# Designing a nanobody against an acidic, leucine-centred face of a carrier domain

The target is a carrier domain-containing protein from Actinokineospora, and the binder is a nanobody. The site poses a mixed chemical problem. A small greasy patch of leucine and methionine lies among acidic side chains, with one arginine nearby and loop backbone open to hydrogen bonding. A binder must cover the grease, answer the charge and keep its own loops in order. Structures and outcomes alike are computed: each variant was judged by how favorably a structure prediction model rated its interface, and nothing was measured.

Target sequence: MSFDEWKPVLVSIGLSEDEVTPEATREEAGLDSLALMELSLVLRQRFGVVVTDEEMHEATTVAEVVELVDARRAG

Starting nanobody: QVKLEESGGGLVQAGGSLRLSCAASERISSRYGMAWFRQAPGAEREFVAVISLSRGRTYYADSVKGRFTISRDNAKVTVYLQMNNLKREDTAVYFCAVMNLFKGPLTVENVDYWGQGTQVTVSS

Structure prediction before any mutation:
Amino acid sequence: MSFDEWKPVLVSIGLSEDEVTPEATREEAGLDSLALMELSLVLRQRFGVVVTDEEMHEATTVAEVVELVDARRAG
Amino acid sequence: QVKLEESGGGLVQAGGSLRLSCAASERISSRYGMAWFRQAPGAEREFVAVISLSRGRTYYADSVKGRFTISRDNAKVTVYLQMNNLKREDTAVYFCAVMNLFKGPLTVENVDYWGQGTQVTVSS
């Protein structure tokens, strides 16, 4: 899935649509520990994707989070 | 540099309620959350609850879900922990904490500032 296809998922957990860009840092987009915990749950329940919030903490940008998630979806 | 002042601890019977307060000495950046941890005698300090300062998102340890509620006062940099249906296992020193929510998991290693603690004792 592309970044644009993942973006609605990020918005669904409460991130602002205009702050969610590939170049944004997690801090700029509001992807903190709590958001990542909710994202981890949504990924598992809605998409069958297993990625922990701890794994996503290693990413610096939103693009890096999406890349990790999409790689796990493909596996 | 940031000072945290807890209040509201005390002795309460099982099934009872207490409300803890924590006031910060100064404004705290939105990248942080304000949290409660607790330490029972002979145990390690453990996470209880957190509220983000940016969006007010909350998270609770499984042992307190449905019984404890964390909240904040937007006019004052003050965080509350409403503790209902208290059990003997909730007996502990409760610590207010400020933690950087972008560093990692909700553990003691990621806390930047601690309060002095307030004792909560739950009796039969």

Numbering runs sequentially along each chain, so the nanobody numbers do not follow an antibody scheme. In the starting model, CDR3 did much of the work. Binder Leu101 sat on target Asp32 and Leu34 and hydrogen-bonded with Ser33 through its backbone, while Phe102 covered Arg26, Glu27, Leu31 and Asp32. From CDR2, Val50 and Arg57 reached Leu34, Tyr59 met Met37, and Arg55 paired with Glu19. Arg31 in CDR1 formed a salt bridge with Glu27.

## 1. R31K

This replacement exchanged one basic side chain for another in CDR1. It was predicted to bind about as well as the parent, which stayed unchanged. Arg31 had formed a salt bridge with target Glu27; Lys31 kept its positive charge but made only slight contact there. The salt bridge between binder Arg55 and target Glu19 also disappeared from the model. With so little change in the outcome, neither ion pair looks decisive, though that is an inference.

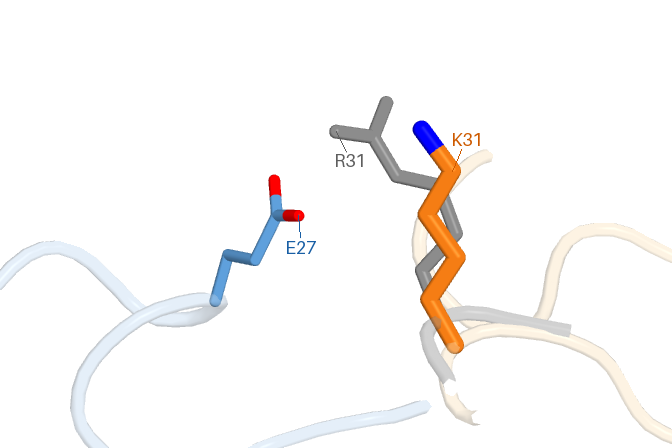
R31K in close-up, with the old side chain in gray, the new one in orange and target Glu27 in blue. Here and below, any dashes link polar atoms that lie close in one sampled model; only those that persist from model to model count as bonds in the text.

## 2. Y59L

Position 59 lies in CDR2, facing the greasy patch. Replacing its tyrosine with leucine gave a variant predicted to bind better, and it became the parent. Tyr59 had rested on target Met37, whereas Leu59 touched both Leu34 and Met37. A purely aliphatic side chain probably suits these two nonpolar neighbors. Elsewhere, the backbone of Gly104 gained a hydrogen bond to His57, and Leu106 shifted its contact from Leu34 to Ser33.

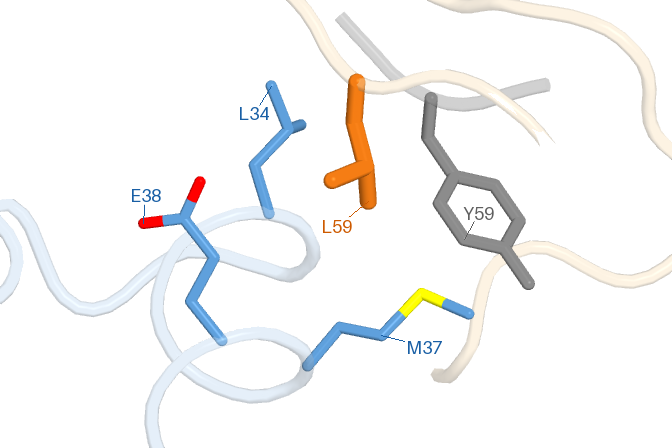
Y59L beside target Leu34, Met37 and Glu38.

## 3. R57E, L101T and P105K

One replacement fell in CDR2 and two in CDR3. Together they were predicted to bind far worse, so the parent was kept. In the parent, Arg57 hydrogen-bonded to the backbone of Ile13, touched Ala35 and paired with Glu38. Leu101 covered Asp32 and Leu34, and Pro105 lay against Glu54. The new model was too uncertain for its contacts to be read. Glu57 would bring negative charge toward Glu38, a likely handicap, but the three changes cannot be separated.

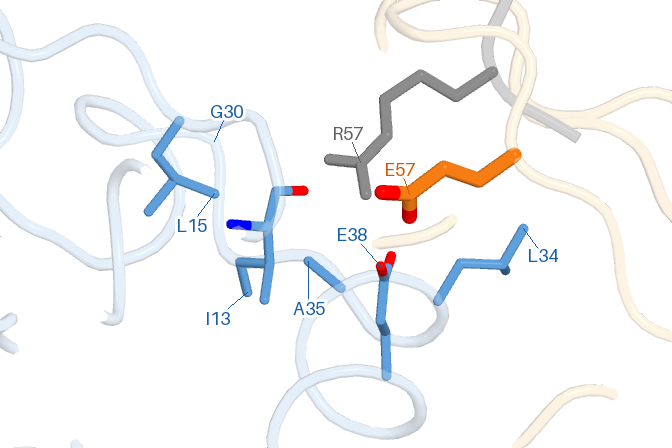
R57E near target Ile13, Leu15, Gly30, Leu34, Ala35 and Glu38.

## 4. K103L, G104S and L106F

These three replacements were neighbors in CDR3. The variant was predicted to bind about as well as the parent, which was retained. Residue 103 stayed at the edge of His57 with either side chain. Ser104 kept the backbone hydrogen bond to His57 but lost the one to Ser33. Phe106 touched Leu34 and Met37, where Leu106 had touched Ser33 and Met37. The larger nonpolar surface may have offset the lost hydrogen bond, although the combination leaves this open.

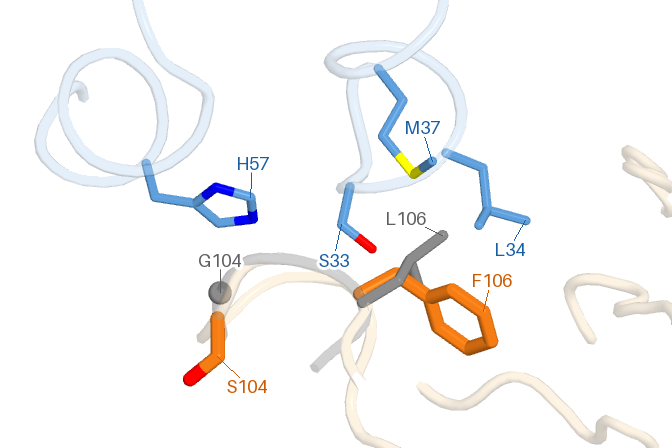
L106F and G104S near target Ser33, Leu34, Met37 and His57.

## 5. R55N, L59Y and L101F

Two CDR2 replacements, one of them restoring the original tyrosine, were joined by one in CDR3. This variant was predicted to bind worse, and the parent stood. Asn55 held no lasting contact, whereas Arg55 had paired with Glu19. Tyr59 still met Leu34 and Met37, and Phe101 preserved the backbone hydrogen bonding with Ser33. Val50, however, lost Leu34, and Phe102 lost Arg26 and Leu31. Asparagine's lack of charge plausibly explains the missing ion pair, but not necessarily the whole decline.

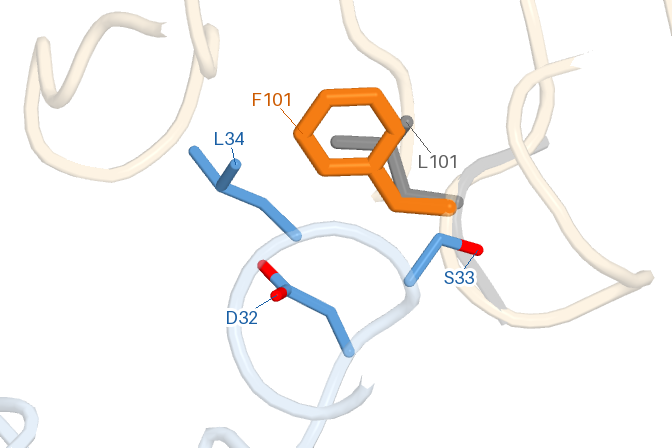
L101F against target Asp32, Ser33 and Leu34.

## 6. R55E, R57T and L59N

All three replacements fell in CDR2, exchanging two basic residues and the leucine that faced the greasy patch. The result was predicted to bind far worse and was not carried forward. The parent had Arg55 paired with Glu19, Arg57 with Glu38, and Leu59 on Leu34 and Met37. No trustworthy arrangement replaced these contacts. A negative charge near Glu19 and a polar amide near Leu34 both look unfavorable, but their separate costs are unknown.

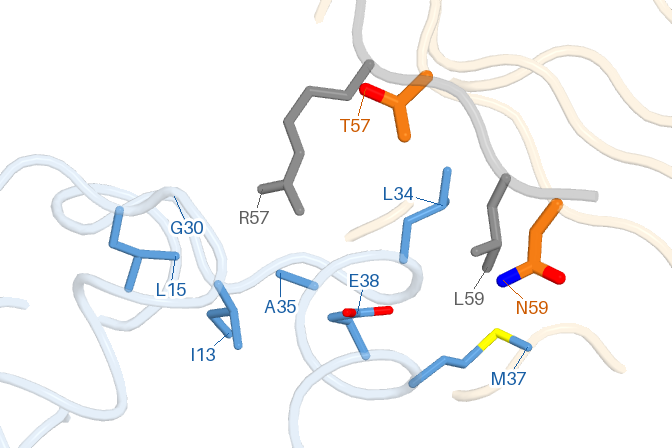
R57T and L59N near target Ile13, Leu15, Gly30, Leu34, Ala35, Met37 and Glu38.

## 7. P105K

Here proline 105, in CDR3, was replaced alone by lysine. The variant was predicted to bind worse, leaving the parent in place. Pro105 had rested on Glu54; Lys105 did the same and added a salt bridge to it. Yet Phe102 lost its backbone hydrogen bond to Arg26 and its packing there, and Gly104 lost its backbone hydrogen bond to His57. One inference is that the flexible lysine held the loop less well than the rigid proline, costing more than the new ion pair returned.

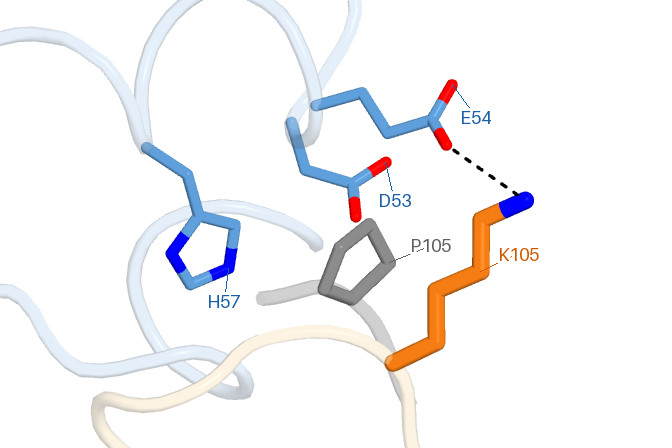
P105K near target Asp53, Glu54 and His57.

## 8. L59Y, N100K and G104F

Tyrosine returned to position 59 in CDR2, while CDR3 received a lysine and a phenylalanine. The set was predicted to bind far worse, and the parent remained. Leu59 had covered Leu34 and Met37, Gly104 had offered backbone hydrogen bonds to Ser33 and His57, and Asn100 had made no lasting contact. The new contacts could not be modelled with confidence. Phenylalanine's bulk where glycine had been is a plausible source of trouble, but it was not tested alone.

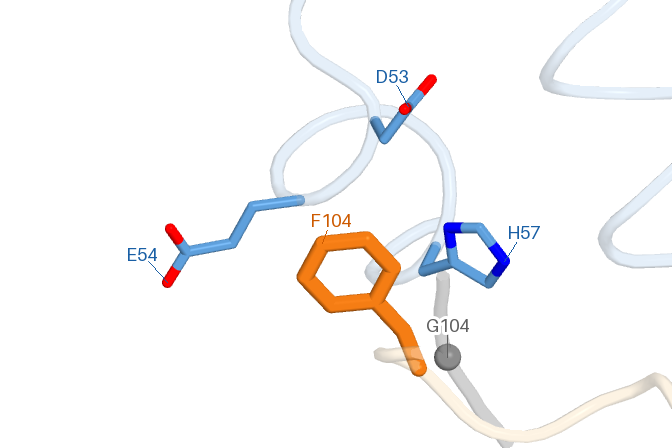
G104F near target Asp53, Glu54 and His57.

## 9. F102W

This single replacement enlarged an aromatic side chain in CDR3. It was predicted to bind worse, so phenylalanine stayed in the parent. Trp102 still covered Arg26, Glu27, Leu31 and Asp32, and it added Gly30. But the backbone hydrogen bond to Arg26 was gone, and neighboring Leu101 lost Leu34. Binder Phe47 gained a contact with Met37. The larger ring system was probably too big to fit without disturbing its surroundings.

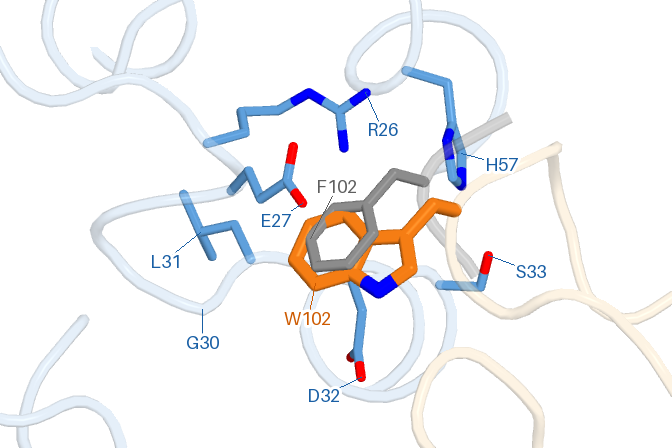
F102W near target Arg26, Glu27, Gly30, Leu31, Asp32, Ser33 and His57.

## 10. S52I

Serine 52, in CDR2, was replaced by isoleucine. The change was predicted to bind far worse, and the parent was unchanged. Ser52 had only grazed Asp32, while Ile52 moved onto Leu34. That looks like a good nonpolar match, but Val50 and Leu101 both lost their own contacts with Leu34. The bulkier side chain seems to have displaced useful neighbors rather than added to them.

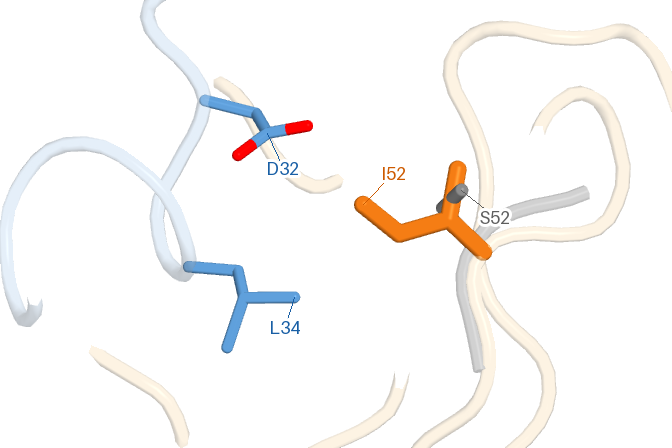
S52I between target Asp32 and Leu34.

## 11. V50L, S52N and R57L

These CDR2 replacements combined two leucines with an asparagine. Together they were predicted to bind worse, and none was adopted. Leu50 kept Val50's contact with Leu34, and Asn52 gained a hydrogen bond to Asp32. Leu57 reached Leu34 but gave up Arg57's hydrogen bond to the backbone of Ile13 and its salt bridge with Glu38. Leu101 also exchanged Leu34 for Ser33. Losing a charged partner for Glu38 may have mattered, though the individual effects remain mixed.

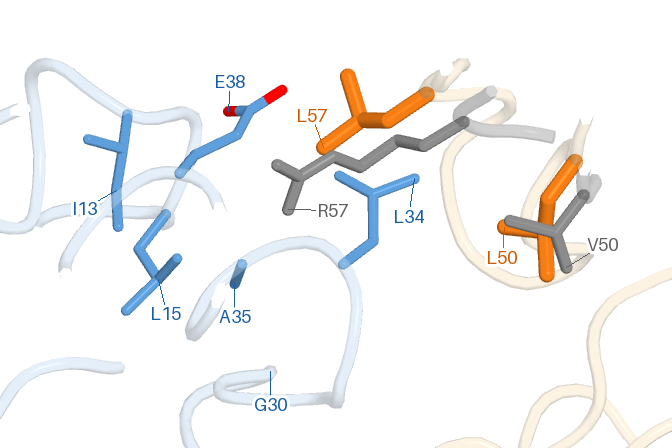
R57L and V50L near target Ile13, Leu15, Gly30, Leu34, Ala35 and Glu38.

## 12. R31Y, R55S and T58V

One CDR1 and two CDR2 replacements removed two positive charges and a hydroxyl. The variant was predicted to bind far worse, so the parent continued. Residue 31 remained at the margin of Glu27, as residue 58 did at Leu34. Ser55 lost the salt bridge with Glu19. In CDR3, Gly104 lost its backbone hydrogen bond to His57, and Pro105 left Glu54. Less positive charge against an acidic surface is a reasonable partial explanation, but these contacts do not clearly account for so large a drop.

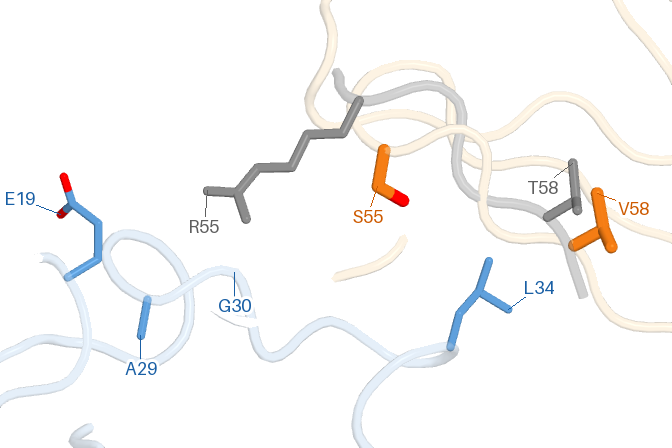
R55S and T58V near target Glu19, Ala29, Gly30 and Leu34.

## 13. F102Y

At position 102 in CDR3, tyrosine replaced phenylalanine. The variant was predicted to bind better and became the new parent. Its listed contacts were the same as before: packing on Arg26, Glu27, Leu31 and Asp32, with a backbone hydrogen bond to Arg26. They therefore do not explain the gain. Tyrosine keeps the aromatic ring and adds a polar hydroxyl, which may suit these largely charged surroundings.

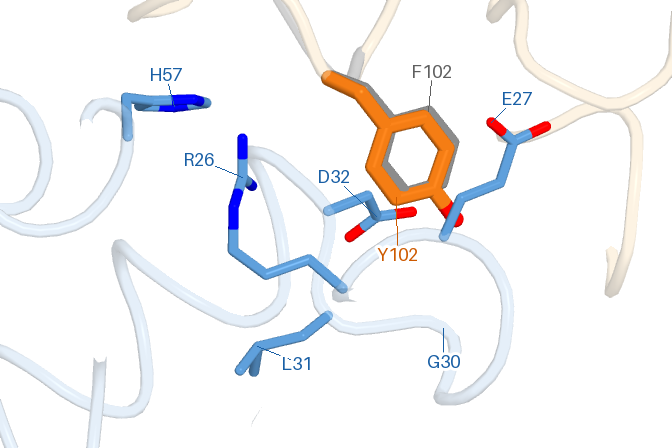
F102Y near target Arg26, Glu27, Gly30, Leu31, Asp32 and His57.

## 14. L53M, Y102N and G104K

This set changed one residue in CDR2 and two in CDR3. It was predicted to bind far worse, and the parent was kept. Leu53 had no lasting contact to lose. Tyr102, however, had covered Arg26, Glu27, Leu31 and Asp32, while Gly104 had supplied backbone hydrogen bonds to Ser33 and His57. The replacement contacts were too uncertain to interpret. Losing the aromatic ring at 102 probably hurt, but its share cannot be isolated.

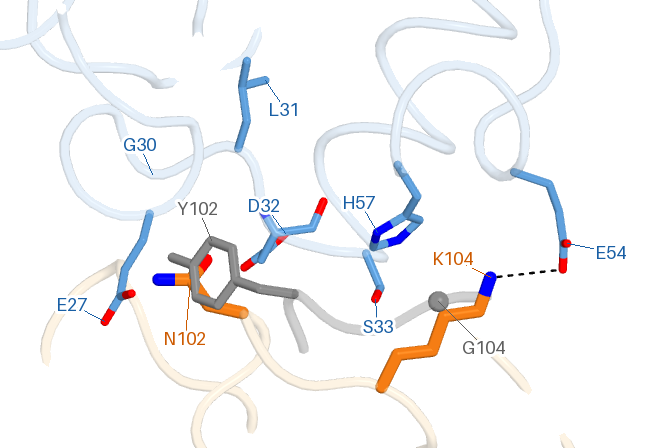
Y102N and G104K near target Glu27, Gly30, Leu31, Asp32, Ser33, Glu54 and His57.

## 15. P105L

Leucine replaced proline 105 in CDR3, with no other change. This was predicted to bind far worse and went no further. Pro105 had rested on Glu54; Leu105 touched both Asp53 and Glu54, while Gly104 lost its backbone hydrogen bond to His57. More contact was evidently not better contact: a greasy side chain beside two acids is a poor chemical match, which may explain part of the loss.

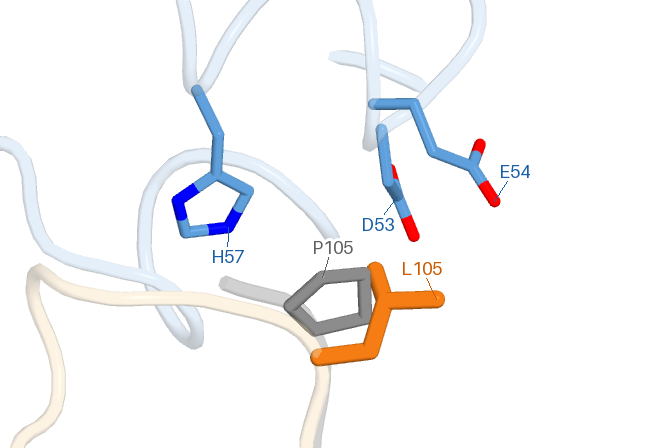
P105L near target Asp53, Glu54 and His57.

## 16. R55K, R57D and T107R

Two CDR2 replacements were combined with one in CDR3. The variant was predicted to bind better and replaced the parent. Lys55 gave up Arg55's salt bridge with Glu19 but hydrogen-bonded to the backbone of Gly14. Asp57 only skimmed Leu34, losing Arg57's hydrogen bond to the backbone of Ile13 and its packing on Leu34 and Ala35. Arg107 formed a salt bridge with Glu54, where Thr107 had made no lasting contact. That opposite-charge pairing is a plausible benefit, but the gain belongs to the set.

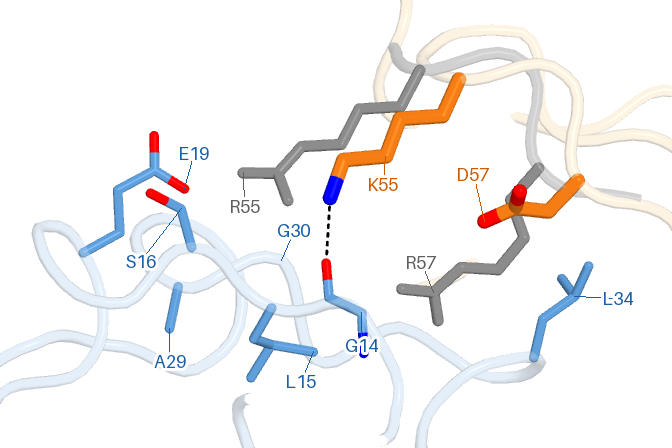
R57D and R55K near target Gly14, Leu15, Ser16, Glu19, Ala29, Gly30 and Leu34.

## The overall best design

The variant from step 16 was the overall best, and it was predicted to bind far better than the starting nanobody. It carries Y59L, F102Y, R55K, R57D and T107R, and its modelled interface is confident.

Final nanobody: QVKLEESGGGLVQAGGSLRLSCAASERISSRYGMAWFRQAPGAEREFVAVISLSKGDTLYADSVKGRFTISRDNAKVTVYLQMNNLKREDTAVYFCAVMNLYKGPLRVENVDYWGQGTQVTVSS

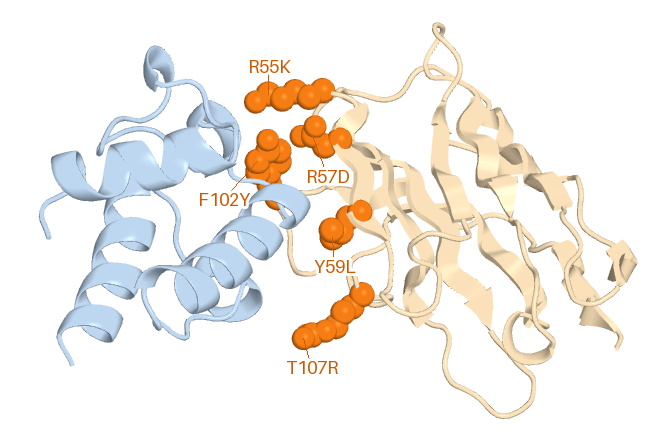
The whole final complex, with the target in pale blue, the binder in pale orange and the side chains that differ from the start as orange spheres.

## What this target wants from a binder

The predictions favor a compact nonpolar group over target Leu34 and Met37. Leucine at binder position 59 did this better than tyrosine in a direct comparison. Val50 and Leu101 share Leu34, so bulk that pushes them aside, as Ile52 appeared to, is best avoided. Changes at 101 fared poorly, but only within combinations.

Position 102 wants an aromatic side chain of moderate size: tyrosine was favored over phenylalanine, and phenylalanine over tryptophan. Position 105 favors proline, since lysine and leucine each did worse alone. Glycine at 104 offers backbone hydrogen bonds to Ser33 and His57. Serine was tolerated there in one combination, while the sets carrying phenylalanine or lysine failed badly.

Positive charge suits the acidic rim, but placement matters. Arg107 paired with Glu54 in the best design, whereas Lys105 paired with the same residue and the prediction worsened. At 55, the predictions favor a basic side chain, with lysine present in the best set and asparagine, serine and glutamate only in losing ones. Position 57 is less settled: aspartate appeared in the best combination, while glutamate, threonine and leucine appeared in poorer ones. Testing 55, 57 and 107 separately would show which of those replacements carries the predicted gain.